Student: What is the starting design, and how does it sit on its target?

The target, a DUF2169 domain-containing protein from Pseudomonadaceae: MPELILGGIPVTLCSGVPAVSYDAPDGYTDAVLSGGRPVRMRHFKKRTITITGTGWIDTGLDSLDWDAYHELWSPAPMRLSTVLPQATLTSDARPDESVIAEALVSGRRVSTPVEMVGRVASMTPVAGASLYEVVWYPRFTVLCTPPPASLADRVVSWQLFCREV

The starting minibinder: SNYYYALQNDIDDAEYLAEKAAEDPKYRRLFLRKLRQLIKAVKKLFPEYEEEIEELYELYEEIKEDPYDEEAIEAFIELLEEIIQ

Folding the sequences together gives this model.
């Protein structure tokens, strides 16, 4: 599991592993295009990223400008399944982690090489593959609400709310 | 059985790539490759749709000649969705 990075600042947690939630602004909206294709808009949807944890957050975040946009490099992976050996990720990938792919062949997972052009993952075809799954650690440009946690206090629950811009 | 959902993701990807190819020519090759891959998948999974598959190839050739042909792209996507229901 890679380290959480916000605004270029690695967030060192004194305890536990942060929980990450990727919420779409809406799953089904009146903004669905003619023909009822809500999935078509997934590549253009902006997300809310919620990160929760316990314990003390490193003091580096005290100097963050919470009114500015920052890059969030998430510690939690995203996944996409396709029938074809080419898939477009639904976010940018963090540059310090590899995008990986596996083919499903007769119930077994088989690793396959991935080449990236922007968000497009091109996988080496695997004979007998019924499906492919692409896994990446996302990065986002976000505006975050500062956590309420005091840096001088004891173990507490904390939460970061980040809006993708 | 579960490939229907993944195939829908591939159709959505084709729509995304159509918009990217209109904005940035480096995506044109990836877009056209995705369309060819989709025709091959439909031909394998739904071989009874011979006439519709031939129409997909014809639309592909129109799109290859003009990747900004929104009407041909829309017709291609609609025909795919009609085949896989």
């Amino acid at each position: 599991m890679p380290e959480l990075i916000l605004g270029g600042i690695p967030v060192t947690l004194c305890s536990g592993v942060p929980a990450v939630s990727y919420d779409a602004p809406d799953g089904y909206t009146d903004a669905v295009l003619s023909g009822g294709r809500p999935v078509r808009m997934r590549h253009f949807k902006k997300r809310t990223i919620t990160i929760t944890g316990t314990g003390w957050i490193d003091t580096g975040l005290d100097s963050l400008d919470w009114d500015a946009y920052h890059e969030l490099w998430s510690p939690a992976p995203m996944r996409l399944s396709t029938v074809l050996p080419q898939a477009t990720l639904t976010s940018d990938a963090r540059p310090d982690e590899s995008v990986i792919a596996e083919a499903l062949v007769s119930g077994r997972r088989v690793s396959t090489p991935v080449e990236m052009v922007g968000r497009v993952a091109s996988m080496t075809p695997v004979a007998g593959a019924s499906l492919y799954e692409v896994v990446w650690y996302p990065r986002f440009t976000v505006l975050c609400t500062p956590p309420p946690a005091s840096l001088a206090d004891r173990v507490v629950s904390w939460q970061l709310f980040c809006r993708e811009v | 059985s579960n490939y229907y959902y993944a195939l829908q993701n591939d159709i959505d990807d084709a729509e995304y790539l159509a918009e990217k190819a209109a904005e940035d020519p480096k995506y044109r090759r990836l877009f056209l490759r995705k369309l060819r891959q989709l025709i091959k998948a439909v031909k394998k999974l739904f071989p009874e749709y011979e006439e519709e598959i031939e129409e997909l190839y014809e639309l592909y050739e129109e799109i290859k000649e003009d990747p900004y042909d929104e009407e041909a792209i829309e017709a291609f996507i609609e025909l795919l969705e009609e085949i896989i229901q």

Tutor: Every structure and binding outcome here is computed, not measured. The binder's first two helices lie along the target's Ser81 to Thr88 stretch, with binder Lys34, Gln37 and Leu38 gathered around target Leu84. Binder Glu15 and Glu81 form salt bridges with target Arg37. Each step modifies the best design so far, the incumbent.

Student: What comes of aspartate in place of Glu19 and glutamine in place of Leu38?

Tutor: Predicted binding is greatly reduced. Glu19 rests on target Phe44 and Leu38 on target Leu84, whereas the variant has no reliable pose. Shortening one side chain or making the other polar could be responsible.

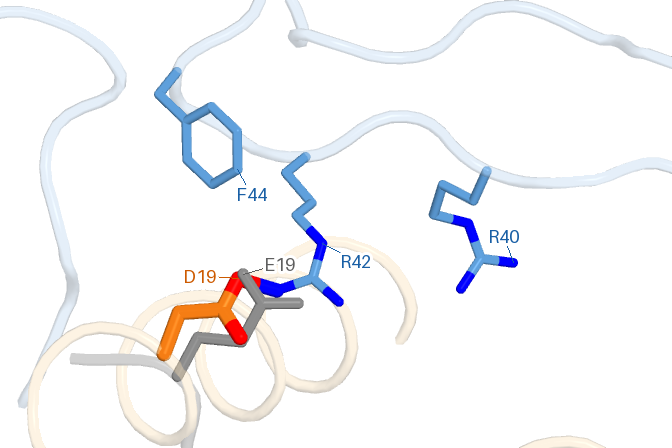
Aspartate (orange) in place of Glu19 (gray), with target Arg40, Arg42 and Phe44 (blue). These views use one predicted model apiece and draw its polar contacts as dashes; a bond that most other predictions lack is treated as absent in the text.

Student: And isoleucine in place of both Glu15 and Leu17?

Tutor: Predicted binding is essentially unchanged, so the incumbent stays. Position 15 loses its salt bridges to target Arg37 and Arg40, while Ile17 settles against target Val120. Binder Asp13 now pairs with target Arg42, so gains may offset losses.

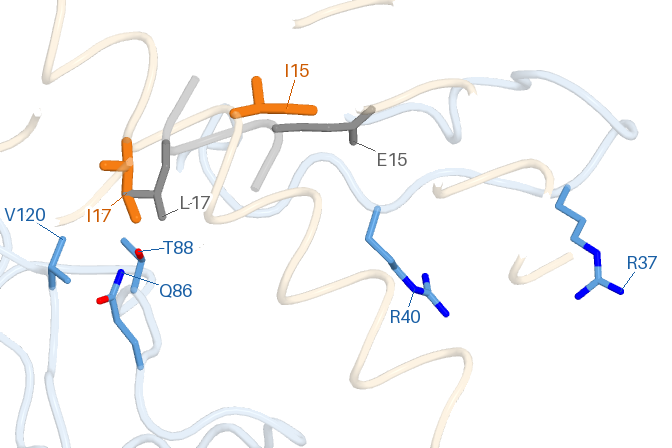
Isoleucines in place of Glu15 and Leu17, with target Arg37, Arg40 and Val120.

Student: Methionine in place of Leu7, with asparagine in place of Asp12?

Tutor: This step is expected to reduce affinity. Met7 still meets target Val83, but Asn12 gives up aspartate's contacts with target Val39 and Arg40 and only grazes target Arg42. Removing a negative charge near arginines may be the cost.

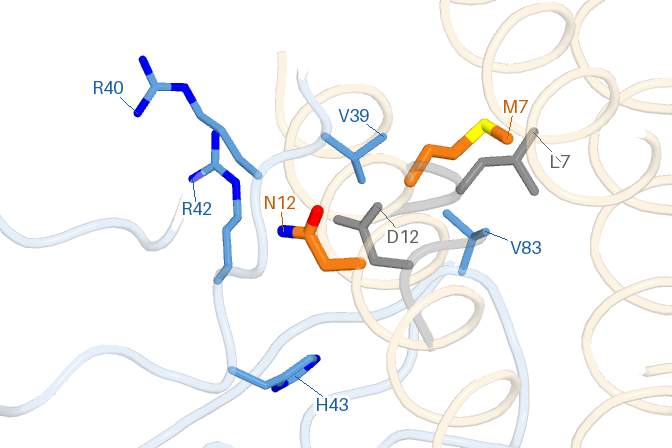
Methionine in place of Leu7 and asparagine in place of Asp12, with target Val39, Arg40 and Val83.

Student: What about serine in place of Asp10 and leucine in place of Ala22?

Tutor: Predicted binding falls sharply, leaving no dependable pose. Asp10 hydrogen-bonds to the backbone of target Val83, which the shorter serine might not reach. Ala22 has no lasting target contact, though its replacement could also contribute.

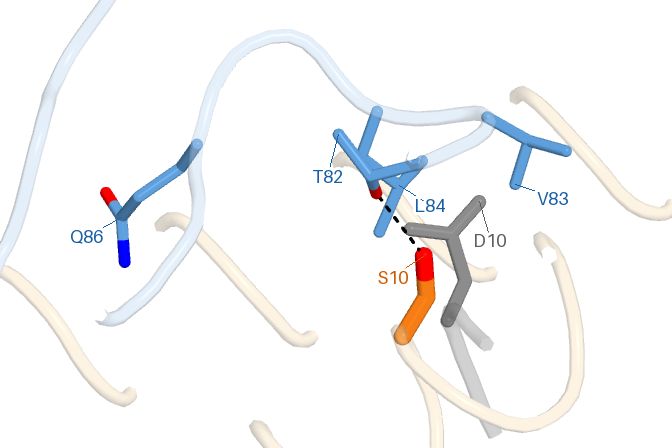
Serine in place of Asp10, with target Thr82, Val83 and Leu84.

Student: Tyrosine in place of Leu38 and tryptophan in place of Glu81?

Tutor: A large reduction in affinity is expected, and the binder's placement becomes uncertain. Tyrosine may be too bulky where leucine meets target Leu84, and tryptophan cannot keep the fourth helix's salt bridge to target Arg37.

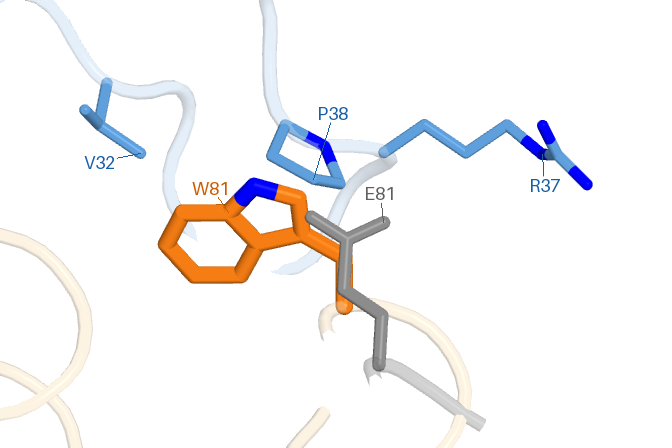
Tryptophan in place of Glu81, with target Val32, Arg37 and Pro38.

Student: Suppose tyrosine in place of Leu38 comes with serine in place of Ala6?

Tutor: Again predicted binding is greatly reduced, without a credible pose. The shared tyrosine is the natural suspect, but Ala6 lies against target Ser81 and Thr82, so its replacement may matter too.

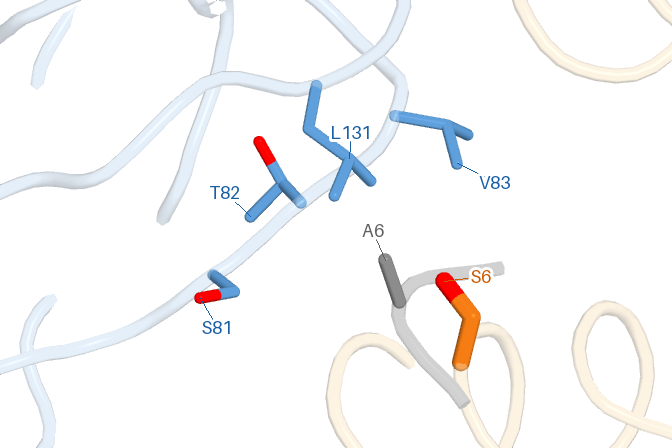
Serine in place of Ala6, overlaid on the earlier pose, with target Ser81 and Thr82.

Student: How about glutamate in place of Asp13 and aspartate in place of Glu78?

Tutor: These are expected to reduce affinity severely, and no clear pose emerges. Asp13 hydrogen-bonds to target Thr88 and its backbone, while Glu78 only brushes target Arg37. Both charges are preserved, which suggests that side-chain reach matters.

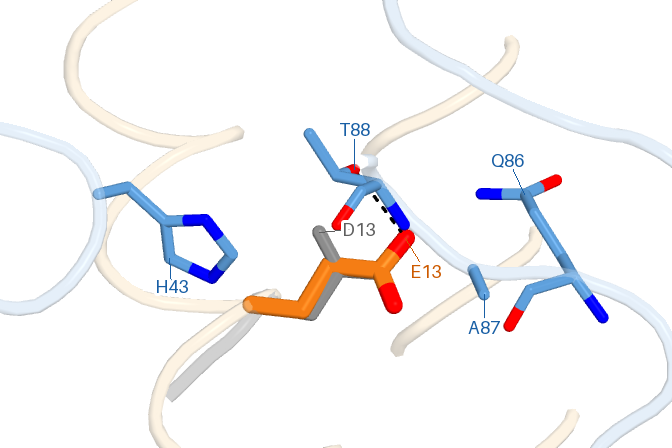
Glutamate in place of Asp13, with target His43, Gln86 and Thr88.

Student: Tyrosine in place of Asp12, plus isoleucine in place of Gln37?

Tutor: Predicted binding is much reduced. Asp12 touches target Val39 and Arg40, and Gln37 target Leu84 and Pro85, but the variant cannot be placed reliably. The lost charge or isoleucine's branching near the helix backbone might be at fault.

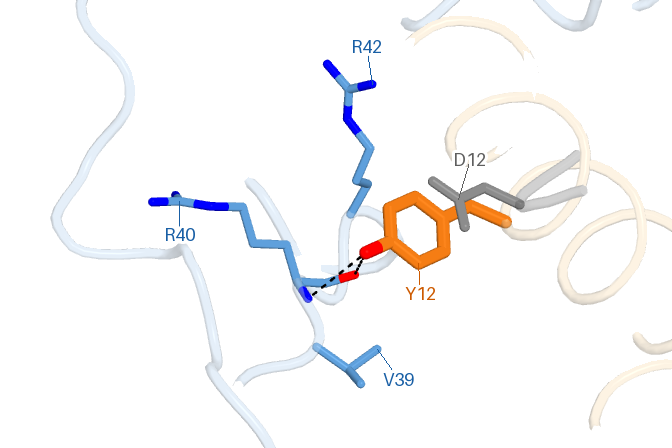
Tyrosine in place of Asp12, with target Val39, Arg40 and Arg42.

Student: And methionine in place of Asp10 with tryptophan in place of Gln37?

Tutor: Expected affinity drops steeply, with no trustworthy pose. Methionine cannot reproduce aspartate's hydrogen bonding, and both replacements add bulk around target Leu84, possibly crowding it.

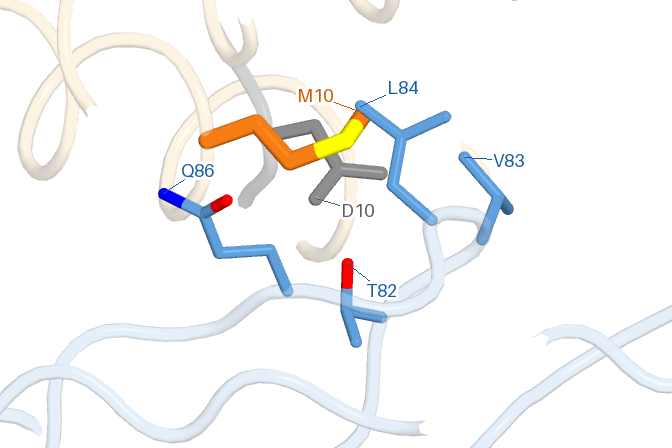
Methionine in place of Asp10, with target Thr82, Val83 and Leu84.

Student: What follows from histidine in place of Asp13 and leucine in place of Arg33?

Tutor: Predicted binding is reduced. The pose shifts, and His13 hydrogen-bonds to target Gln86 as well as Thr88, but no longer to the latter's backbone. Leu33 loses arginine's hydrogen bonds to target Gln86 and Ser122. The new contacts apparently fail to compensate.

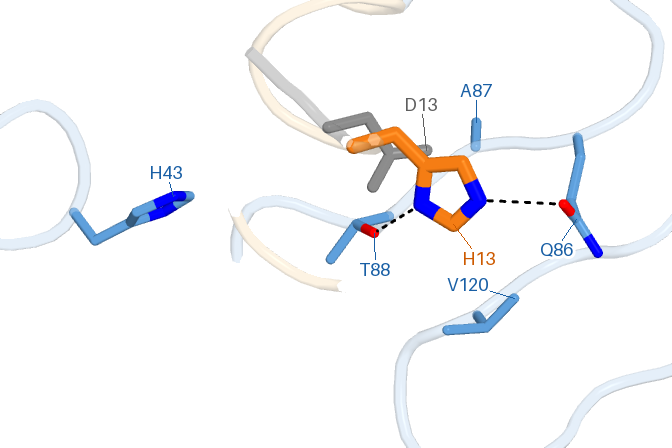
Histidine in place of Asp13, with target Gln86, Thr88 and Val120.

Student: Leucine in place of Gln37 and arginine in place of Lys44?

Tutor: Predicted binding is improved, and this becomes the incumbent. Leu37 covers target Leu84 and Pro85 as glutamine does, and a nonpolar, helix-friendly side chain plausibly suits that greasy loop better. Position 44 has no steady target contact either way, but the replacements are not tested separately.

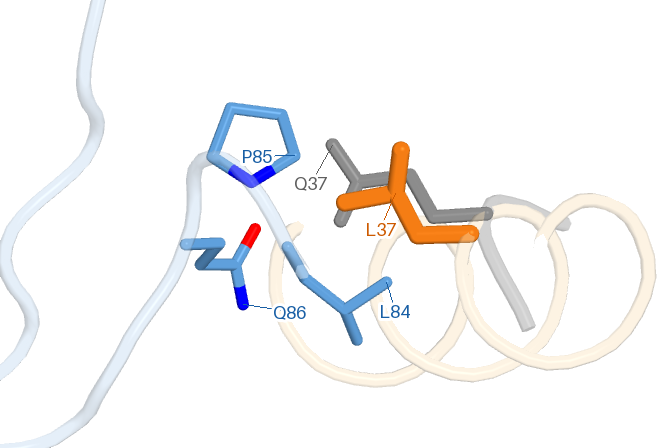
Leucine in place of Gln37, with target Leu84, Pro85 and Gln86.

Student: Next, leucine in place of Ala6 and proline in place of Leu30?

Tutor: This step is expected to enhance affinity, and both replacements join the incumbent. Leu6 touches the target more lightly than alanine does. Pro30 keeps the backbone hydrogen bond to target Gln86 and the contact with target Val120, while binder Tyr27 takes over target Val117. Binder Arg33 gains hydrogen bonds to the target backbone at Pro85 and Met123, as binder Asp10 and Asp13 lose their bonds to target backbone. The second helix may be seated better, though neither replacement alone can be credited.

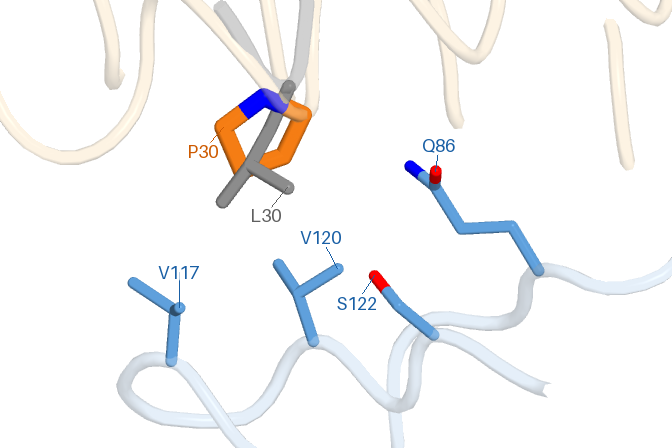
Proline in place of Leu30, with target Gln86, Val117 and Val120.

Student: Arginine in place of Tyr5, with tyrosine in place of Leu45?

Tutor: Predicted binding stays about level, and neither is kept. Position 5 remains off the interface, while Tyr45 newly skims target Val83 and Ser130. Binder Arg44 gains a hydrogen bond to the backbone of target Ala129, with no evident benefit.

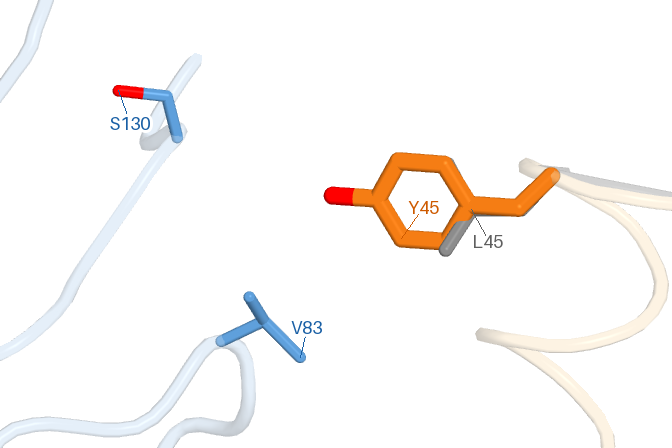
Tyrosine in place of Leu45, with the old binder overlaid on the new pose, beside target Val83 and Ser130.

Student: What about aspartate in place of Arg33 and tyrosine in place of Leu38?

Tutor: They are expected to reduce affinity greatly, and the pose is unresolved. Aspartate cannot donate arginine's hydrogen bonds to the target backbone, and tyrosine may again crowd target Leu84.

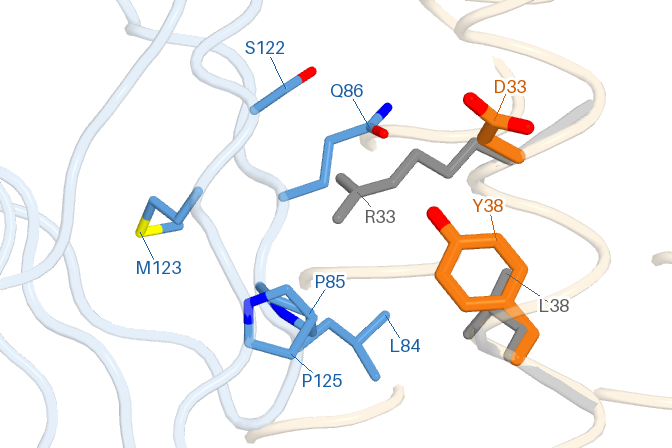
Aspartate in place of Arg33 and tyrosine in place of Leu38, overlaid on the earlier pose, with target Leu84, Pro85 and Met123.

Student: Phenylalanine in place of Leu37 and valine in place of Arg44?

Tutor: Predicted binding is far weaker, with no convincing pose. The ring may not fit where leucine meets target Leu84 and Pro85. Arg44 has no steady contact to lose, but valine could destabilize its helix.

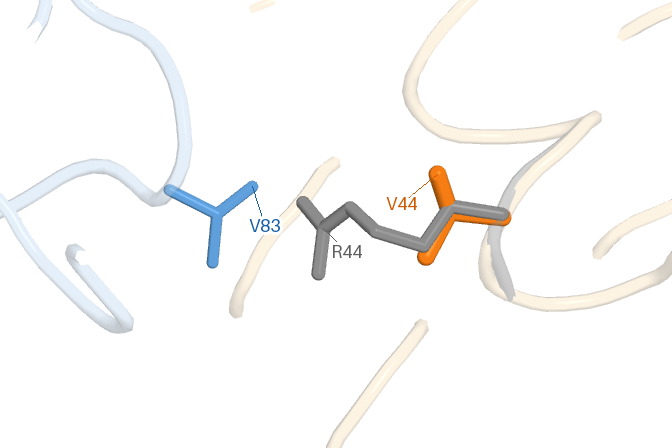
Valine in place of Arg44, overlaid on the earlier pose, with target Val83.

Student: Tyrosine in place of Arg33 and histidine in place of Leu37?

Tutor: Expected affinity is heavily reduced, and the binder finds no settled position. Tyrosine probably cannot bridge target Pro85, Gln86 and Met123 as arginine does, and histidine brings a polar ring to a nonpolar patch.

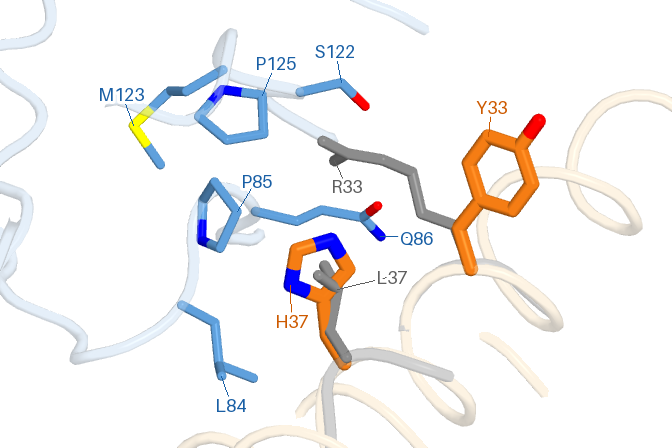
Tyrosine in place of Arg33 and histidine in place of Leu37, overlaid on the earlier pose, with target Leu84, Pro85 and Gln86.

Student: And aspartate in place of Glu19 with threonine in place of Leu37?

Tutor: Predicted binding is about the same, so the incumbent stands. Position 19 is now off the interface with either residue. Thr37 keeps target Pro85 but loses Leu84, perhaps offset by binder Arg33 and Lys34 leaning onto target Gln86.

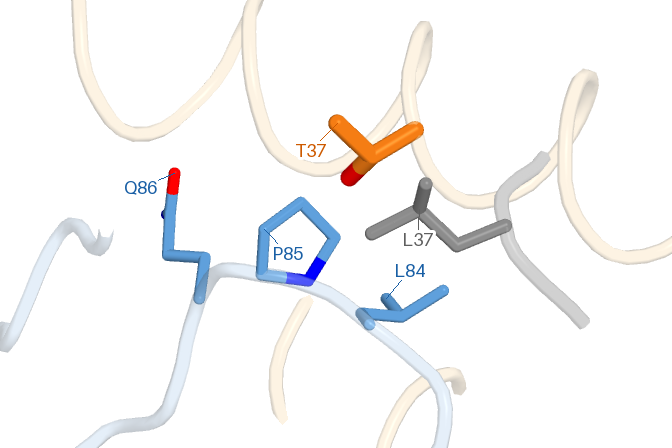
Threonine in place of Leu37, with target Leu84, Pro85 and Gln86.

Student: Which design is best overall?

Tutor: The one carrying Leu6, Pro30, Leu37 and Arg44. Its predicted binding is greatly improved over the start, and its interface is modelled with confidence.

Its sequence: SNYYYLLQNDIDDAEYLAEKAAEDPKYRRPFLRKLRLLIKAVKRLFPEYEEEIEELYELYEEIKEDPYDEEAIEAFIELLEEIIQ

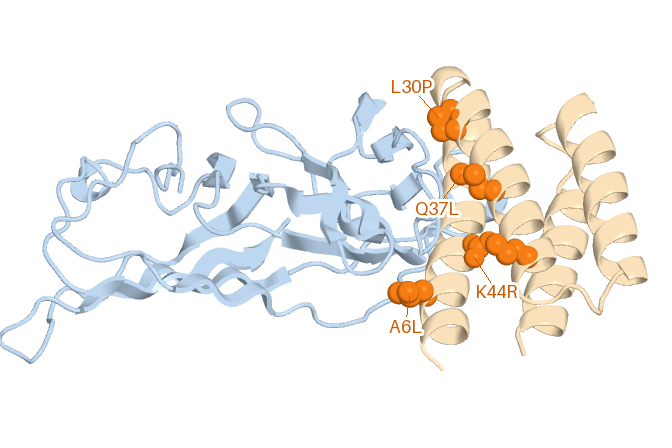
The final complex, with the target pale blue, the binder pale orange and the changed side chains as orange spheres.

Student: So what does this target want from a binder?

Tutor: The predictions favor aliphatic side chains over the target's Val83, Leu84 and Pro85 loop, supplied by binder Leu7, Leu37 and Leu38, with threonine tolerated at 37. Binder Tyr27 and Pro30 cover the target's Val117 and Val120 patch. Hydrogen bonds surround these contacts: short binder aspartates at 10 and 13 reach target Thr82 and Thr88, while the binder's long Arg33 reaches target Gln86 and nearby backbone.

The predictions disfavor rings at binder positions 37 and 38, glutamine at 38, and giving up Asp10, Asp12, Asp13 or Arg33. Because the replacements all come in pairs, each of these preferences remains an inference.